Interface edits in a minibinder designed against a YolD-like protein

A glycine, its backbone unshielded by any side chain, sits in the loop between two strands of the target, a YolD-like family protein from Halanaerobiaceae. These strands and a nearby helix, which mixes isoleucines with charged residues, form the site for a 94-residue minibinder. All structures here are modeled, and every effect on binding should be read as a prediction drawn from them rather than a measurement.

Target sequence: MLKDRGNKKWTGLMLTEHRKALRKIWEHRNDIDKPVLDEQQLERLDILIKEAIRDQFKVKMVYYDQRRLYELEGKVSIKGSSLYLDNKSLDKDNIIDLVLI

Starting binder: DIEYEEERRFTIYRRNDDDDDEYEVELYSYAVITIRRIRGRYYLDSSILILKPRGLDIYAVTAVGNSIEDALENLKEAIKREVGVDVVRIVEEQ

Here is the predicted structure of the unmutated complex.
Amino acid sequence: MLKDRGNKKWTGLMLTEHRKALRKIWEHRNDIDKPVLDEQQLERLDILIKEAIRDQFKVKMVYYDQRRLYELEGKVSIKGSSLYLDNKSLDKDNIIDLVLI
Amino acid sequence: DIEYEEERRFTIYRRNDDDDDEYEVELYSYAVITIRRIRGRYYLDSSILILKPRGLDIYAVTAVGNSIEDALENLKEAIKREVGVDVVRIVEEQ
């Protein structure tokens, strides 16, 4: 009786702890550190950004935000002192890769 | 109140310490300028993209003039004052 009640209580606690652990793993399963680009890669990106703005090409980019990489698509532009993809302000330092399309 | 508004694109030729290195400046300087005419005066809102070996910088610089040409000459002085870049020539793209 007491042992069975203890097992039910521990079973319920272990299930709750197990579910918490699984949810934490799942929620962070795709987290990454920001990729580090060398000088040649950064120079290449800067040239591609300039060309995309100058020639008004659509681009596909890999963008780092909050521990995740995203593939974004749109037109790159400048206004004021800021860089944009369509109407969304970008941080240039978070652009990991760029392809003109 | 705005009589005229247009976005135009320019190449900015700049001078460095090696004098008249305008060809290489073209590889690093580009501008998108919104030109507005208000009560006969031209207002330039410029986004200036400067490509350096170690990065790309974007500056917001404004200028005003009695014509577009006059405003562009005043823009050169504003860029020198605010960005520290000696501009030789501003040429409209295509």

In the starting model, binder S47 hydrogen-bonds to the backbone of that glycine, target G80. Binder V32, L49 and I58 gather around target I78, while binder Y30, L51 and L56 lie along the helix. All edits are to the binder, and each mutant is built from and compared with the working design, the best one so far.

Mutant 1. R9->I + A60->H is computed to be strongly unfavorable. Binder R9, on strand 1, hydrogen-bonds to the backbone of target I53 and touches Q56, while binder A60, on strand 4, rests against target G80 and S81. An isoleucine side chain cannot donate a hydrogen bond, and histidine brings a polar ring to the loop. The mutant cannot be placed reliably on the target, and either edit could be responsible.

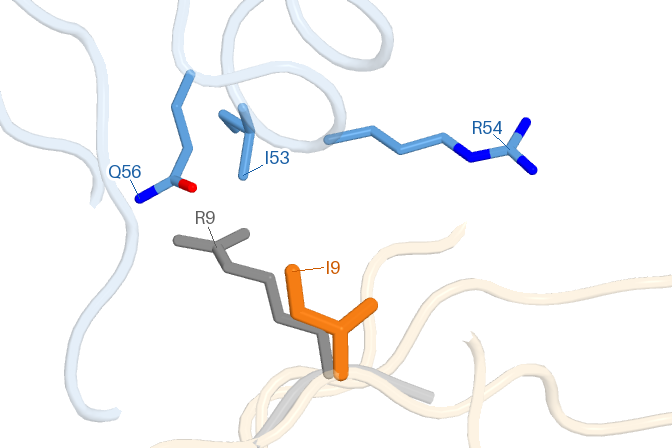
R9->I overlaid on the earlier design's pose, with the old side chain in gray, the new one in orange and target I53, R54 and Q56 in blue. Only one of the repeated predictions is pictured each time, with dashes for its possible hydrogen bonds; the text goes by what most predictions agree on, which may be fewer bonds.

Mutant 2. The pair L56->N + I58->A is computed to be highly unfavorable. On strand 4, binder L56 meets target D46, I49 and K92, and binder I58 meets target I78, S81 and L83. No dependable complex emerges, plausibly because making one side chain polar and shortening the other removes cover from the target's hydrophobic surface.

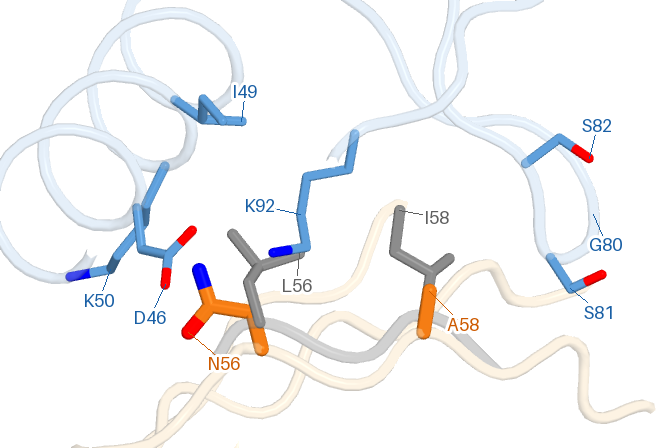
L56->N + I58->A superposed on the earlier pose, near target D46, I49, S81 and K92.

Mutant 3. For L51->P + A60->L, the effect is computed to be strongly unfavorable. Binder L51, on strand 3, ordinarily leans against target D46. Proline lacks a backbone NH and may distort that strand, while leucine at 60 needs more room beside target G80 and S81. The mutant's placement is too uncertain to test either explanation.

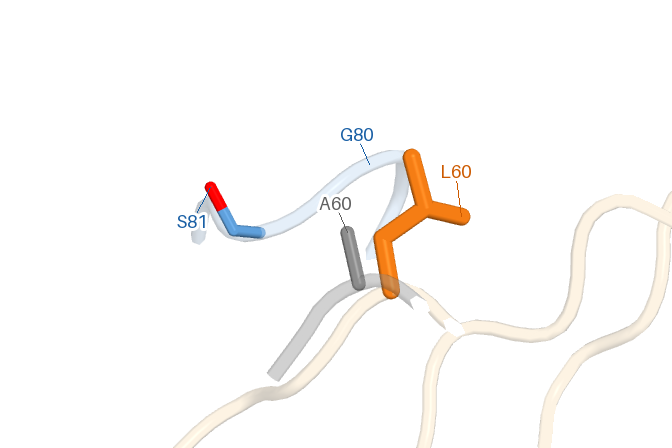
A60->L beside target G80 and S81.

Mutant 4. I58->L + E93->W is computed to be very unfavorable. The first edit moves a branch point in the side chain facing target I78, S81 and L83. The second, in a binder loop, removes the carboxylate that forms a salt bridge with target R54. Altered shape at 58 or the bulky indole at 93 could matter, but the model offers no trustworthy new contacts.

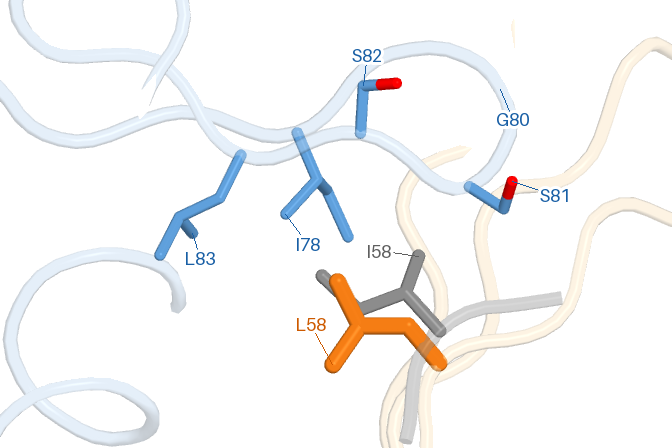
I58->L among target I78, G80, S81, S82 and L83.

Mutant 5. Combining E26->F + A60->L is computed to be strongly unfavorable. Binder E26, on strand 2, has no persistent target contact, whereas A60 touches the target's glycine loop, and the mutant finds no convincing orientation. A second loss involving leucine at 60 casts suspicion on it, although a partner edit is present both times.

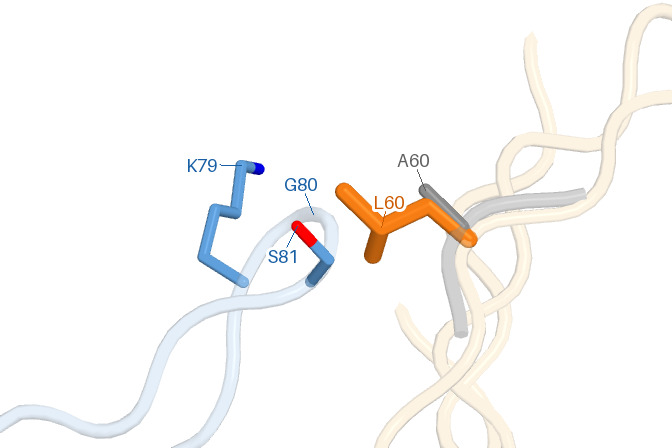
A60->L overlaid on the earlier pose, with target K79, G80 and S81.

Mutant 6. L27->Y + A60->Y is computed to be roughly neutral. Binder position 27, on strand 2, makes no lasting target contact with either residue, and Y60 lies against target G80 and S81 as alanine does. Target D46 loses its contact with binder L51 but gains a hydrogen bond to the backbone of binder L56. A large ring can evidently fit at 60, so bulk alone cannot explain the histidine and leucine mutants. The starting binder remains the working design.

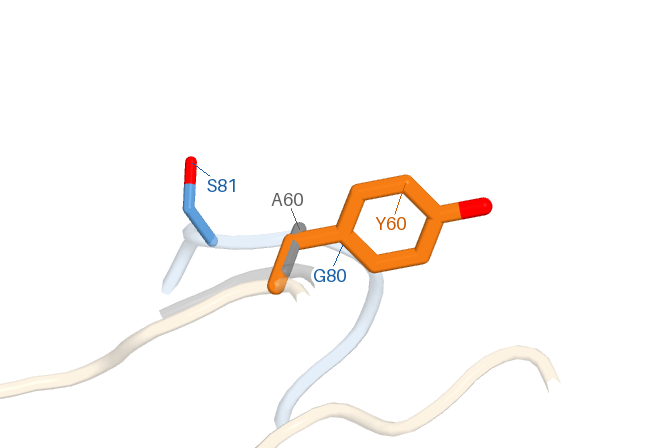
A60->Y next to target G80 and S81.

Mutant 7. The outcome of V32->F + I58->F is computed to be highly unfavorable. Binder F32, on strand 2, keeps target I78 and adds I53, while binder F58 adds target I53 and K92 to the isoleucine's partners. Binder L56 also gains contacts, but R9 loses its hold on target I53 and Q56, and binder L49 leaves target K50. Two rings converging on target I53 may crowd the interface, so that added contact need not mean better fit.

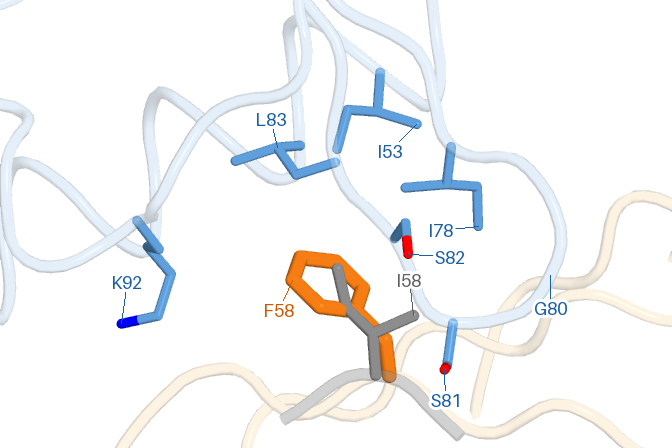
I58->F with target I53, I78, S81, L83 and K92.

Mutant 8. V32->L + I58->Y is computed to be strongly unfavorable. Both original side chains touch target I78, and their larger replacements yield no reliable complex. As in mutant 7, two β-branched residues, which suit strands, give way to bulkier ones. This suggests limited room around target I78, without showing which position is the more sensitive.

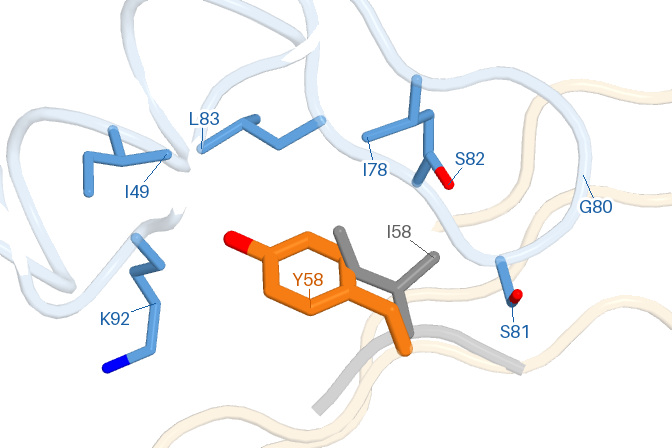
I58->Y superposed on the earlier pose, near target I49, I78, S81, L83 and K92.

Mutant 9. D57->Q + E93->R is computed to be favorable. Binder position 57, on strand 4, has no regular target partner before or after. At 93, the salt bridge to target R54 gives way to two neighboring positive charges, and binder L56 also loses target K92. These contacts do not explain the gain. Both edits enter the working design.

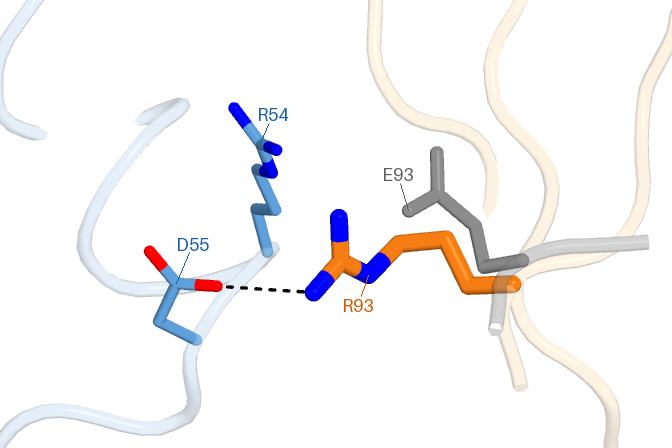
E93->R near target R54 and D55.

Mutant 10. The effect of Y30->L + L49->I is computed to be favorable. In the working design, binder Y30 on strand 2 touches only target R54, whereas leucine reaches K50, I53 and R54. On strand 3, binder position 49 keeps target I78 but gives up K50. An aliphatic residue at 30 may nest better between target I53 and the hydrocarbon stems of K50 and R54. Elsewhere, binder R9 gains target R54, while target K79 loses binder S47 and acquires a like-charged neighbor in binder R36. Both edits are carried forward.

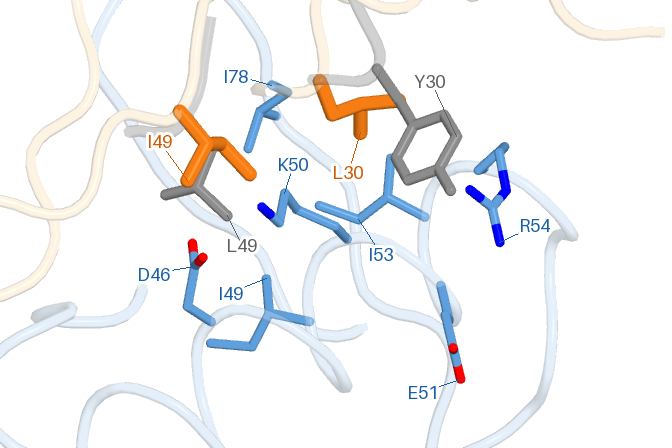
Y30->L + L49->I facing target I49, K50, I53, R54 and I78.

Mutant 11. R9->E + I49->V is computed to be very unfavorable. Binder R9 hydrogen-bonds to the backbone of target I53 and lies against R54 and Q56, and the shorter, acidic glutamate cannot donate that bond. Valine trims a carbon from the side chain touching target I78. Either loss of reach could matter, but the bound arrangement is unresolved.

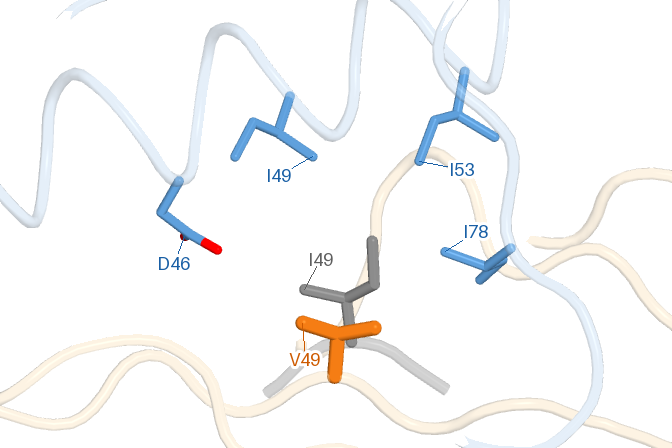
I49->V overlaid on the earlier pose, with target D46, I49, I53 and I78.

Mutant 12. The exchange L30->I + I49->L is computed to be favorable. Binder I30 retains target K50, I53 and R54, the restored binder L49 meets target I49 instead of I78, and binder S47 regains target K79. This sequence differs from mutant 9 only at position 30, so the two steps together isolate a predicted advantage of isoleucine over tyrosine. Its β-branched shape may support the strand while fitting the helix. This mutant becomes the working design.

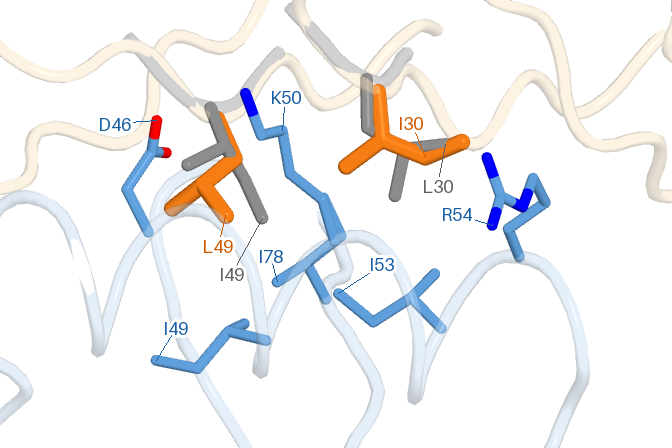
L30->I + I49->L opposite target I49, K50, I53, R54 and I78.

Mutant 13. R9->T + Y28->E is computed to be strongly unfavorable. Threonine loses the arginine's contacts with target I53, R54 and Q56. On strand 2, binder Y28 has a backbone hydrogen bond and a packing contact with target K50, which glutamate replaces with a salt bridge. The binder shifts, the backbones of its S29 and L49 bond to target K50, and its I30 loses all three helix partners. The new polar bonds apparently do not repay the lost packing.

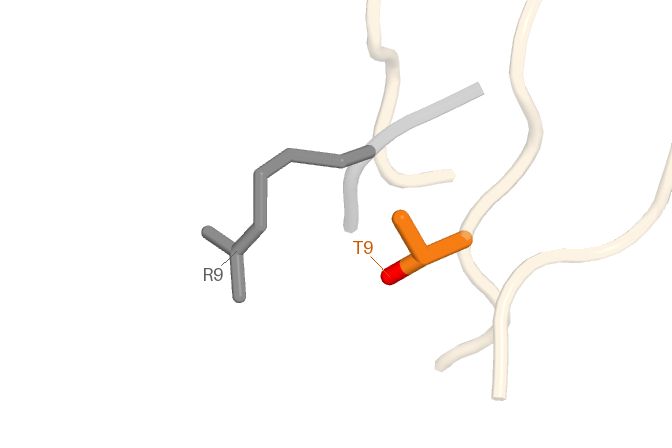
R9->T with the old binder laid onto the new pose and no target residue near enough to draw.

Mutant 14. With I30->Y + R93->E, the result is computed to be highly unfavorable. Binder Y30 still touches target K50, I53 and R54. Binder E93 contacts target R54 without recovering the salt bridge, and binder R9 loses its own contact with that arginine. These small differences hardly explain so large a drop. The mutant is the starting sequence plus D57->Q, so that edit alone does not account for the accumulated gain.

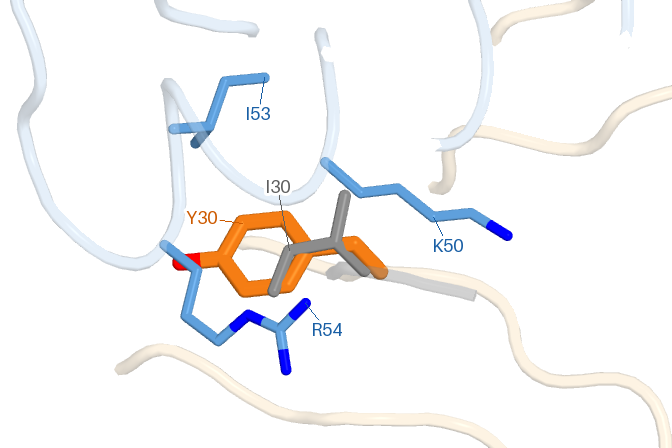
I30->Y against target K50, I53 and R54.

Mutant 15. I30->Q + A60->Q is computed to be strongly unfavorable. Binder Q30 keeps target K50 and R54 but loses I53, and binder R9 parts from target R54. Binder Q60 touches target G80 just as alanine does. Losing nonpolar contact with target I53 is a plausible cause, though the edit at 60 may contribute.

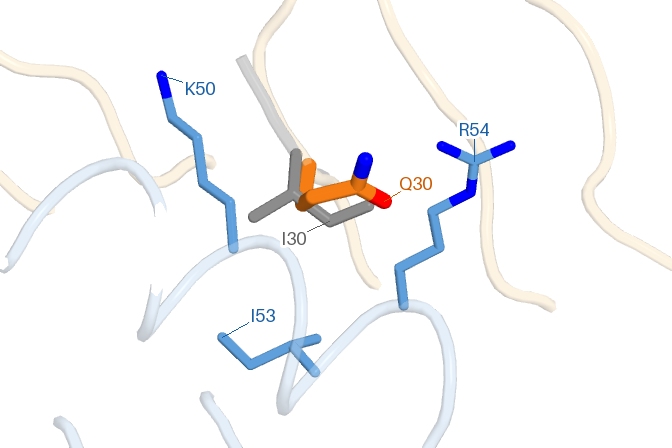
I30->Q beside target K50, I53 and R54.

Mutant 16. The pair I30->V + L51->S is computed to be unfavorable. Valine preserves the contacts with target K50, I53 and R54. Binder L51, however, spans target L42, E43 and D46, whereas serine only grazes K50. Binder L49 and L56 gain target K50 and I49, respectively, and binder I58 loses target K92. The contacts point toward lost packing at 51, although the smaller valine may also fit less snugly.

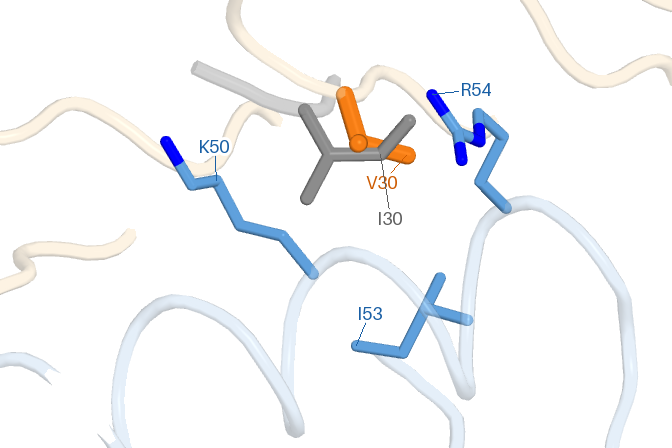
I30->V with target K50, I53 and R54.

The best design overall is mutant 12, which carries Y30->I + D57->Q + E93->R. It is computed to be far more favorable than the starting binder, and its interface is predicted with confidence.

Final binder: DIEYEEERRFTIYRRNDDDDDEYEVELYSIAVITIRRIRGRYYLDSSILILKPRGLQIYAVTAVGNSIEDALENLKEAIKREVGVDVVRIVERQ

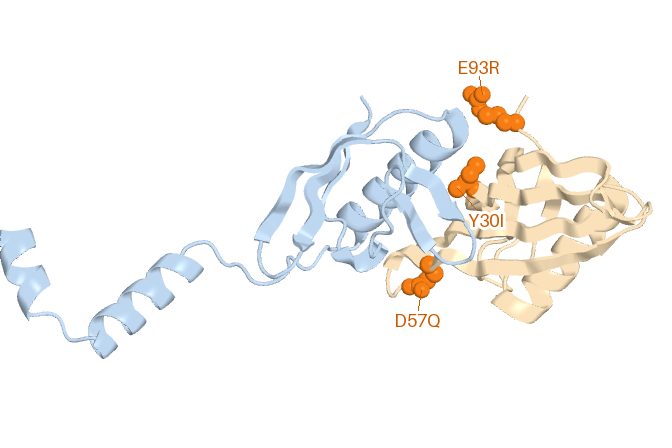
The whole final complex, with the target in pale blue, the binder in pale orange and side chains that differ from the start as orange spheres.

Along the target helix, the predictions favor aliphatic packing. The clearest case is isoleucine at binder position 30, against target K50, I53 and R54, with leucines at binder 49, 51 and 56 covering target L42, E43, D46 and I49. Binder R9 supplies a long side chain that reaches target I53, R54 and Q56, and binder Y28 holds target K50. Binder Q57 and R93 are favored as a pair, for reasons the contacts leave open.

At the target's strands and glycine loop, the predictions favor compact β-branched residues, with binder V32 on target I78 and binder I58 on target S81, L83 and K92. Binder S47, never edited, provides the hydrogen bond to target G80, and alanine suffices at binder 60, where tyrosine appears tolerated. Because edits come in pairs, blame on any one is tentative, but the models argue against enlarging 32 and 58 together, shortening R9, placing proline in strand 3, and trading nonpolar packing for polar side chains or a salt bridge.